# Fitting a minibinder to a PspA-associated domain

How does a helical binder grip a surface made largely of loops? This site, on a bacterial PspA-associated domain-containing protein, mixes acidic side chains with an arginine, exposed backbone and a few nonpolar patches. A partner has to cover those patches while compensating polar groups for the water they lose.

The target sequence: MIVRIATEGQYRIDSAYLDKLNEIDNDLVAAIAAGDKDRFKVLLNDLLALVREHGTPVPAEELVESEIVLPPPDTTFEEASEMFIGDGLVPG

The starting binder, 87 residues long: NSPEEEAEMISELKELVGILERAVAILETGKKLSEKEKEDLLSLVAEARVKNREVIARAEKLSSVMRMLIITFEGLADKFVRLFKQQ

Structure prediction before any mutation:
Amino acid sequence: MIVRIATEGQYRIDSAYLDKLNEIDNDLVAAIAAGDKDRFKVLLNDLLALVREHGTPVPAEELVESEIVLPPPDTTFEEASEMFIGDGLVPG
Amino acid sequence: NSPEEEAEMISELKELVGILERAVAILETGKKLSEKEKEDLLSLVAEARVKNREVIARAEKLSSVMRMLIITFEGLADKFVRLFKQQ
Repeated sequence: MIVRIATEGQYRIDSAYLDKLNEIDNDLVAAIAAGDKDRFKVLLNDLLALVREHGTPVPAEELVESEIVLPPPDTTFEEASEMFIGDGLVPG
Repeated sequence: NSPEEEAEMISELKELVGILERAVAILETGKKLSEKEKEDLLSLVAEARVKNREVIARAEKLSSVMRMLIITFEGLADKFVRLFKQQ
């Protein structure tokens, strides 16, 4: 499974980690929806750490497509919140 | 990095985005490429990816413009690989 951390690179990681990635991602979305900046920061770091610790970096010259793209490590809560607001709630 | 170094990195990143845009455009035509053309295109894109990584490694901090260009490059690279598999 190929995971990209935007602006950092790609990692090859065993697909057995997919459930854990989805779990953290779901918690991250919930933290954004709740306005919880501190929890967002912790969860983003946990998500990236999972990929970095259990993945193997893909060399830049190896041309493989990313199956999952994670936000840049320096993504702010405000940036993430703007994405959620733009995608999420339909008036009405 | 100095303002001059940042300007050079931005110029390099714009050139790399341009290479990927042209490579993707070639594949989007739907024309079947010869084996030689495929090899040349892969080499060009692989070289561009290495250069992109080298610019990132030289940067002490990514400006907003640099960040945008790198993300654009990365998206084009994923699109290129997807389209290339369809050849």

All structures and binding effects described here are computed, and none is measured. Each round compares a variant with the template, the best design up to that point.

## Round 1: L42Y

What happens when tyrosine replaces leucine in the binder's second helix?

Prediction: The variant ranks higher and becomes the template. Leu42 only grazes the target's Leu63, whereas Tyr42 rests against it. The larger side chain probably covers more of this nonpolar patch.

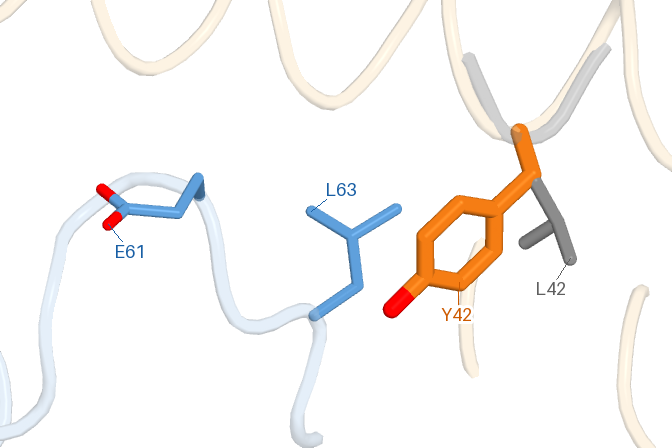
L42Y, with the old side chain in gray, the new one in orange, and target residues Glu61 and Leu63 in blue. These views use one predicted model apiece and draw its polar contacts as dashes; the description keeps to bonds found in a majority of the models.

## Round 2: Y42F

How does the same ring fare without its hydroxyl?

Prediction: Predicted affinity is lower, so Tyr42 stays. Both rings lie against the target's Leu63, so that contact does not explain the difference. The comparison suggests that the hydroxyl contributes something of its own.

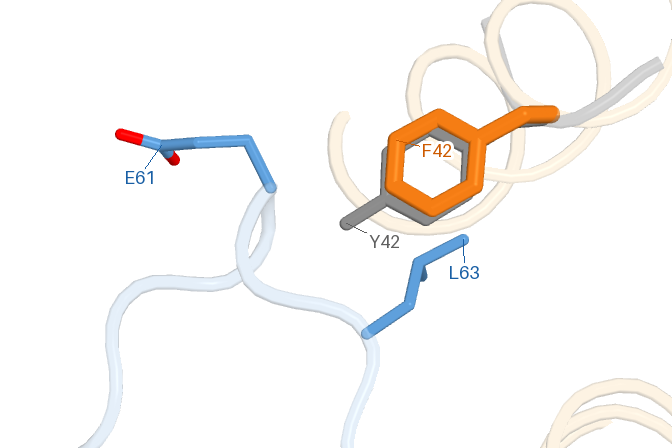
Y42F beside target residues Glu61 and Leu63.

## Round 3: A46L and E74R

What if leucine replaces alanine in helix 2 while a charge is reversed in helix 3?

Prediction: The modelled interface deteriorates sharply, and both mutations are dropped. In the template, Ala46 touches the target's Leu63, while Glu74 lies against its Arg4 and Ala6 and hydrogen-bonds to its Thr7 backbone.

In the variant, the binder shifts. Leu46 has no consistent partner, Arg74 turns to the target's Glu79 and Leu89, and binder residues Arg49 and Val50 lose the target's Ala60. Crowding, charge reversal or both could be responsible.

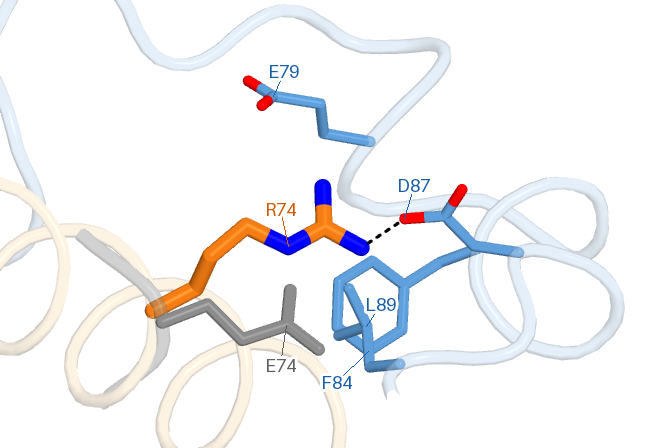
E74R, with the old binder laid onto the new pose, near target residues Glu79, Phe84, Asp87 and Leu89.

## Round 4: D78Y

How does tyrosine compare with aspartate at this position in helix 3?

Prediction: It ranks far lower, and Asp78 stays. The aspartate forms a salt bridge with the target's Arg4 and hydrogen-bonds to both the side chain and backbone of its Ser66. With tyrosine, the binder cannot be placed reliably. A bulky, neutral ring presumably cannot reproduce that compact polar network.

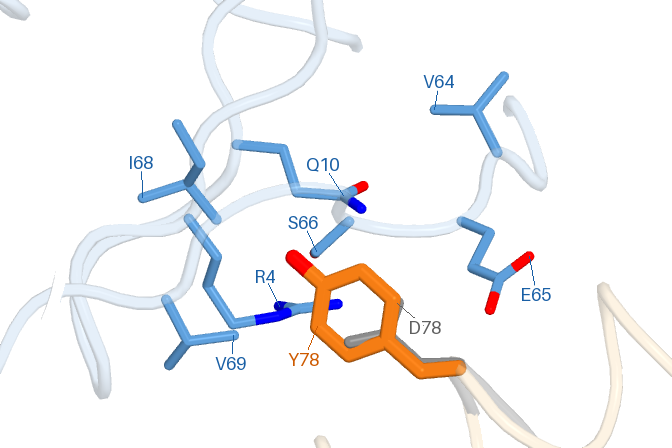
D78Y, laid onto the earlier design's pose, with target residues including Arg4, Glu65 and Ser66.

## Round 5: D78R

What about arginine at the same position?

Prediction: This mutation is expected to hurt greatly and is set aside. The binder's placement again becomes uncertain, leaving no new contacts to interpret. A likely cause is that a long, positive side chain replaces the partner of the target's Arg4, itself positive.

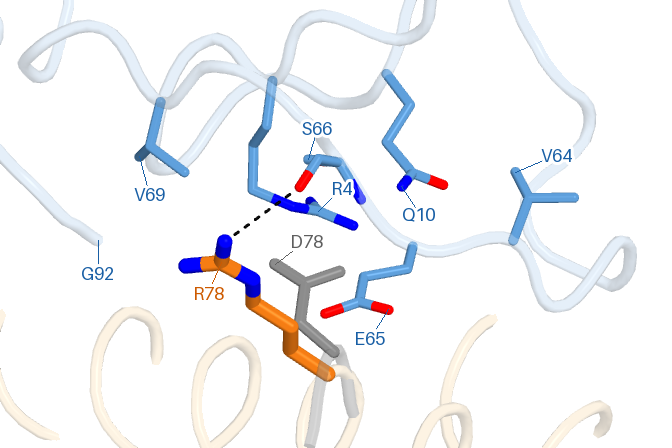
D78R among target residues including Arg4, Gln10, Glu65 and Ser66.

## Round 6: I71H

What does histidine do in place of this helix 3 isoleucine?

Prediction: Predicted affinity is much lower, so the template keeps Ile71. Isoleucine sits against the target's Thr7, while histidine finds no lasting contact, and the binder's Arg67 also leaves the target's Pro72. The polar ring may be a poor match for threonine's methyl group.

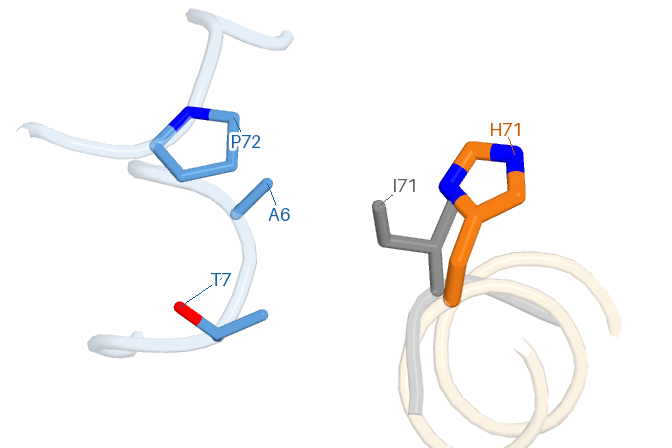
I71H near target residues Ala6, Thr7 and Pro72.

## Round 7: V45M and E74Y

How do methionine in helix 2 and tyrosine in helix 3 fare together?

Prediction: The pair ranks far lower and is discarded. Val45 normally touches the target's Leu63, and Glu74 hydrogen-bonds to its Thr7 backbone, but the variant has no dependable binding arrangement. Losing Glu74 is a plausible common cause with round 3, although neither round isolates it.

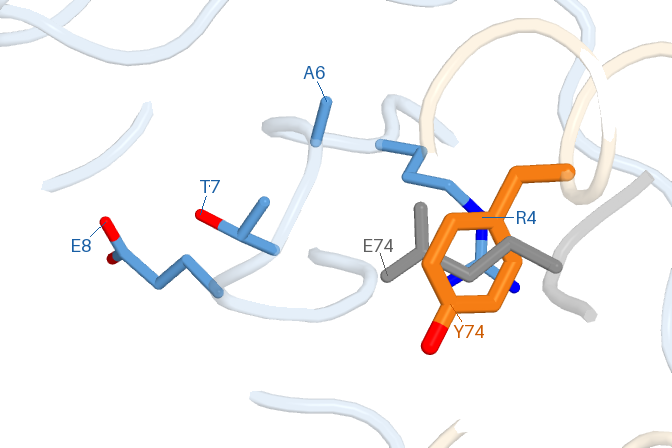
E74Y with target residues Arg4, Ala6, Thr7 and Glu8.

## Round 8: R53Q

What follows when an arginine in helix 2 becomes a shorter, neutral glutamine?

Prediction: The modelled interface improves, and R53Q joins L42Y in the template. Arg53 leans on the target's Ala60. Gln53 keeps that contact and adds a hydrogen bond to the target's Glu8 backbone. Either the new bond or the removal of arginine could account for the gain.

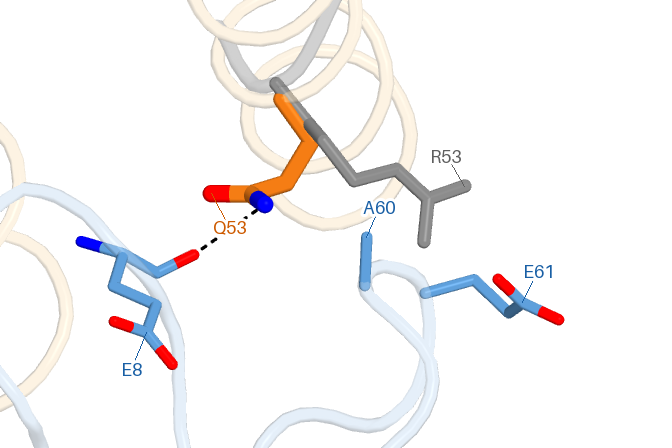
R53Q beside target residues Glu8, Ala60 and Glu61.

## Round 9: Q53A

What if that glutamine is trimmed to alanine?

Prediction: The ranking is about the same, and Gln53 remains. Alanine loses the bond to the target's Glu8 and scarcely reaches its Ala60. This suggests that round 8 owes more to removing arginine's bulk or charge than to adding a hydrogen bond.

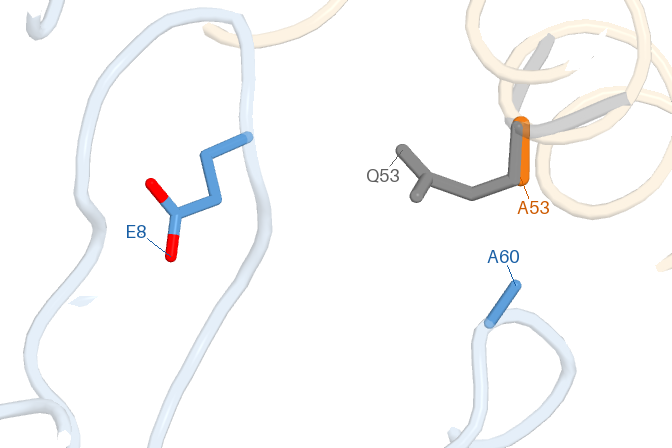
Q53A with target residues Glu8 and Ala60.

## Round 10: I70N

How does a polar asparagine compare with isoleucine in helix 3?

Prediction: The mutation is expected to hurt and is not kept. Ile70 presses against the target's Thr7, whereas Asn70 hydrogen-bonds to that residue's backbone. The binder's Ile71 also loses Thr7, its Gln53 loses the bond to Glu8, and its Arg67 no longer packs against the target's Asp74. The new bond apparently cannot repay these losses.

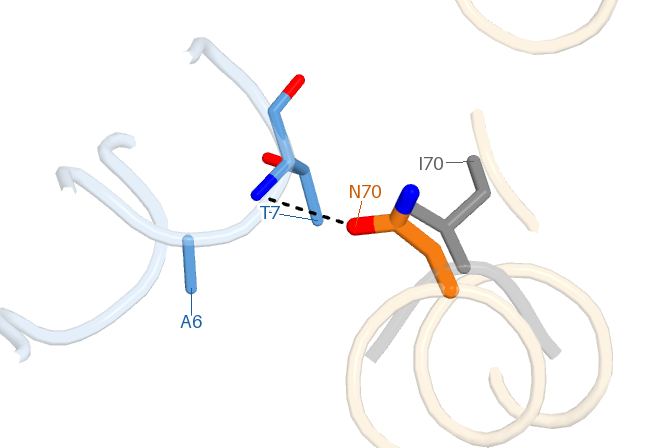
I70N next to target residues Ala6 and Thr7.

## Round 11: D78N

What happens if the binder's Asp78 keeps its shape but loses its charge?

Prediction: The variant ranks lower, leaving the template unchanged. Asn78 still hydrogen-bonds to the target's Ser66 backbone and touches its Glu65, but gives up the Arg4 salt bridge and the bond to the serine side chain. The binder's Glu74 picks up a bridge to Arg4, evidently without compensating. Together with rounds 4 and 5, this suggests that both size and charge matter.

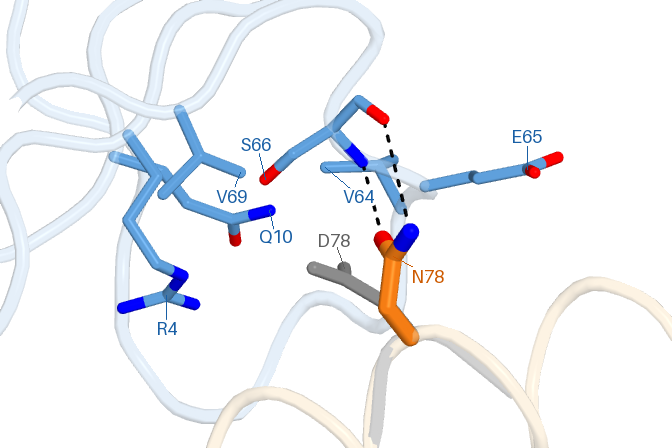
D78N among target residues including Arg4, Glu65 and Ser66.

## Round 12: R49N and R82N

What if an arginine in each of helices 2 and 3 becomes asparagine?

Prediction: Predicted affinity is higher, and both mutations enter the template. Arg49 hydrogen-bonds to the target's Gln10 but sits near its positively charged Arg4. Asn49 instead bonds to the target's Ala60 backbone and still touches Leu63. Asn82 trades a salt bridge with the target's Glu65 for a hydrogen bond.

Elsewhere, binder residues Glu74 and Lys85 gain salt bridges to the target's Arg4 and Glu65, respectively, and the binder's Ile56 meets Thr7. Relief of charge repulsion is a reasonable explanation, but neither mutation can be credited alone.

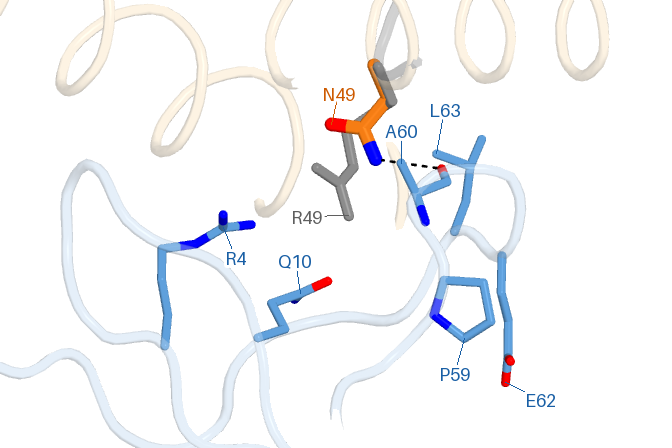
R49N with target residues including Arg4, Gln10, Ala60 and Leu63.

## Round 13: I56K

How does lysine fare in place of isoleucine in helix 2?

Prediction: The modelled interface holds roughly level, so Ile56 stays. Both side chains contact the target's Thr7, and lysine adds hydrogen bonds to the backbone of Thr7 and Glu8. The cost of drawing a charged group out of water may offset them.

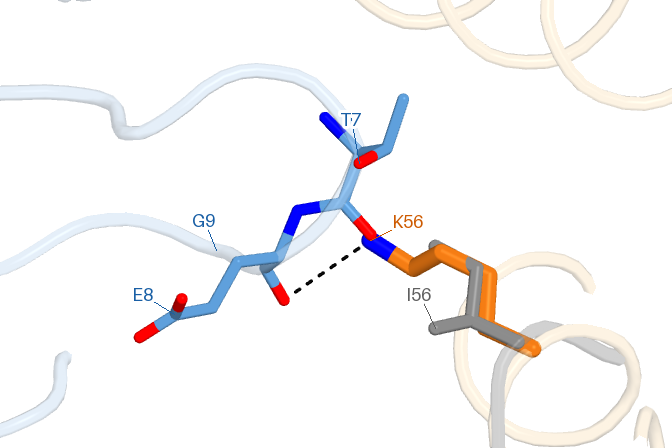
I56K near target residues Thr7, Glu8 and Gly9.

## Round 14: S64P

What does proline do near the start of helix 3?

Prediction: Predicted affinity is essentially unchanged, and Ser64 is retained. Neither residue makes a persistent contact with the target, and proline is often tolerated in a helix's first turn.

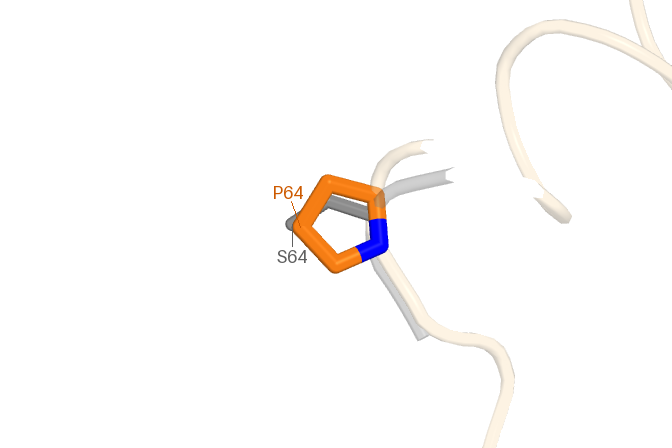
S64P, with no target residue close enough to be drawn.

## Round 15: I71V

What if the binder's Ile71 is shortened by one carbon?

Prediction: The variant ranks about level, and the template keeps isoleucine. Valine only brushes the target's Ala6 and Thr7, and the binder's Arg67 slips off Pro72. That slip also occurs with histidine, so it is unlikely to explain round 6 alone. A branched, nonpolar side chain seems to be what counts.

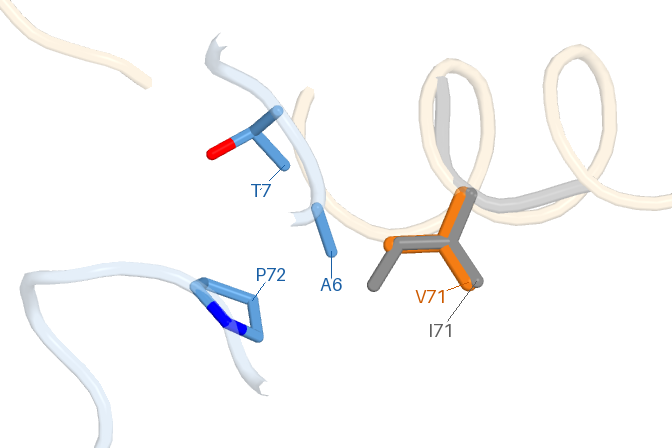
I71V beside target residues Ala6, Thr7 and Pro72.

## Round 16: N82Y

How does tyrosine compare with asparagine late in helix 3?

Prediction: Little change is expected, and Asn82 stays. Tyrosine still lies against the target's Glu65, but the hydrogen bond disappears, as does the salt bridge from the binder's Lys85. These polar contacts may contribute little, or the ring may make up for them.

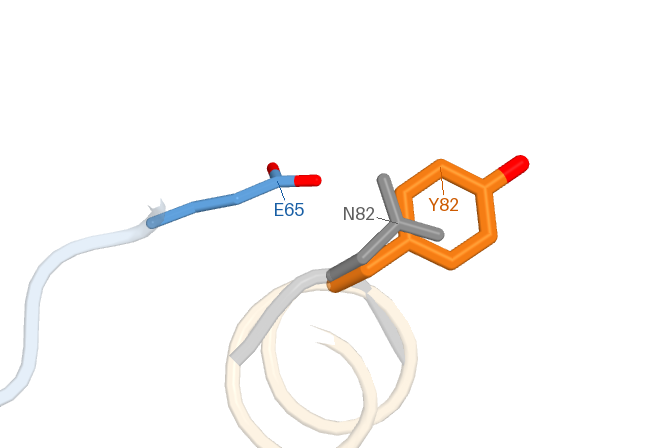
N82Y next to the target's Glu65.

## L42Y, R49N, R53Q and R82N together

The best design overall is the template from round 12, which ranks far higher than the start.

Its sequence: NSPEEEAEMISELKELVGILERAVAILETGKKLSEKEKEDLYSLVAEANVKNQEVIARAEKLSSVMRMLIITFEGLADKFVNLFKQQ

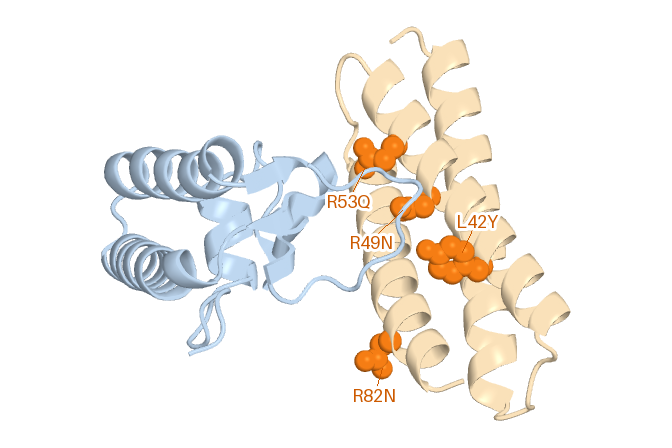
The final complex, with the target in pale blue, the binder in pale orange, and side chains that differ from the start as orange spheres.

## What this target wants from a binder

The predictions favor nonpolar cover for the target's Leu63 and Thr7. Binder residues Tyr42, Val45, Ala46, Phe80 and Val81 surround Leu63. In the final model Tyr42 also hydrogen-bonds to that residue's backbone, which may explain its edge over phenylalanine. The binder's Ile56, Leu62, Ile70 and Ile71 gather around Thr7, with lysine tolerated at 56 and valine at 71.

They also favor acidic partners for the target's Arg4: a compact aspartate at binder position 78 and, less certainly, glutamate at 74. The binder's Arg67 pairs with the target's Asp74 and Glu79, though no round varies it. Neutral residues suit binder positions 49, 53 and 82, with latitude in size at the last two.

The changes to avoid, by these predictions, are bulk or loss of negative charge at 78, polar replacements at 70 and 71, and probably any positive charge close to the target's Arg4, however acidic the surrounding surface.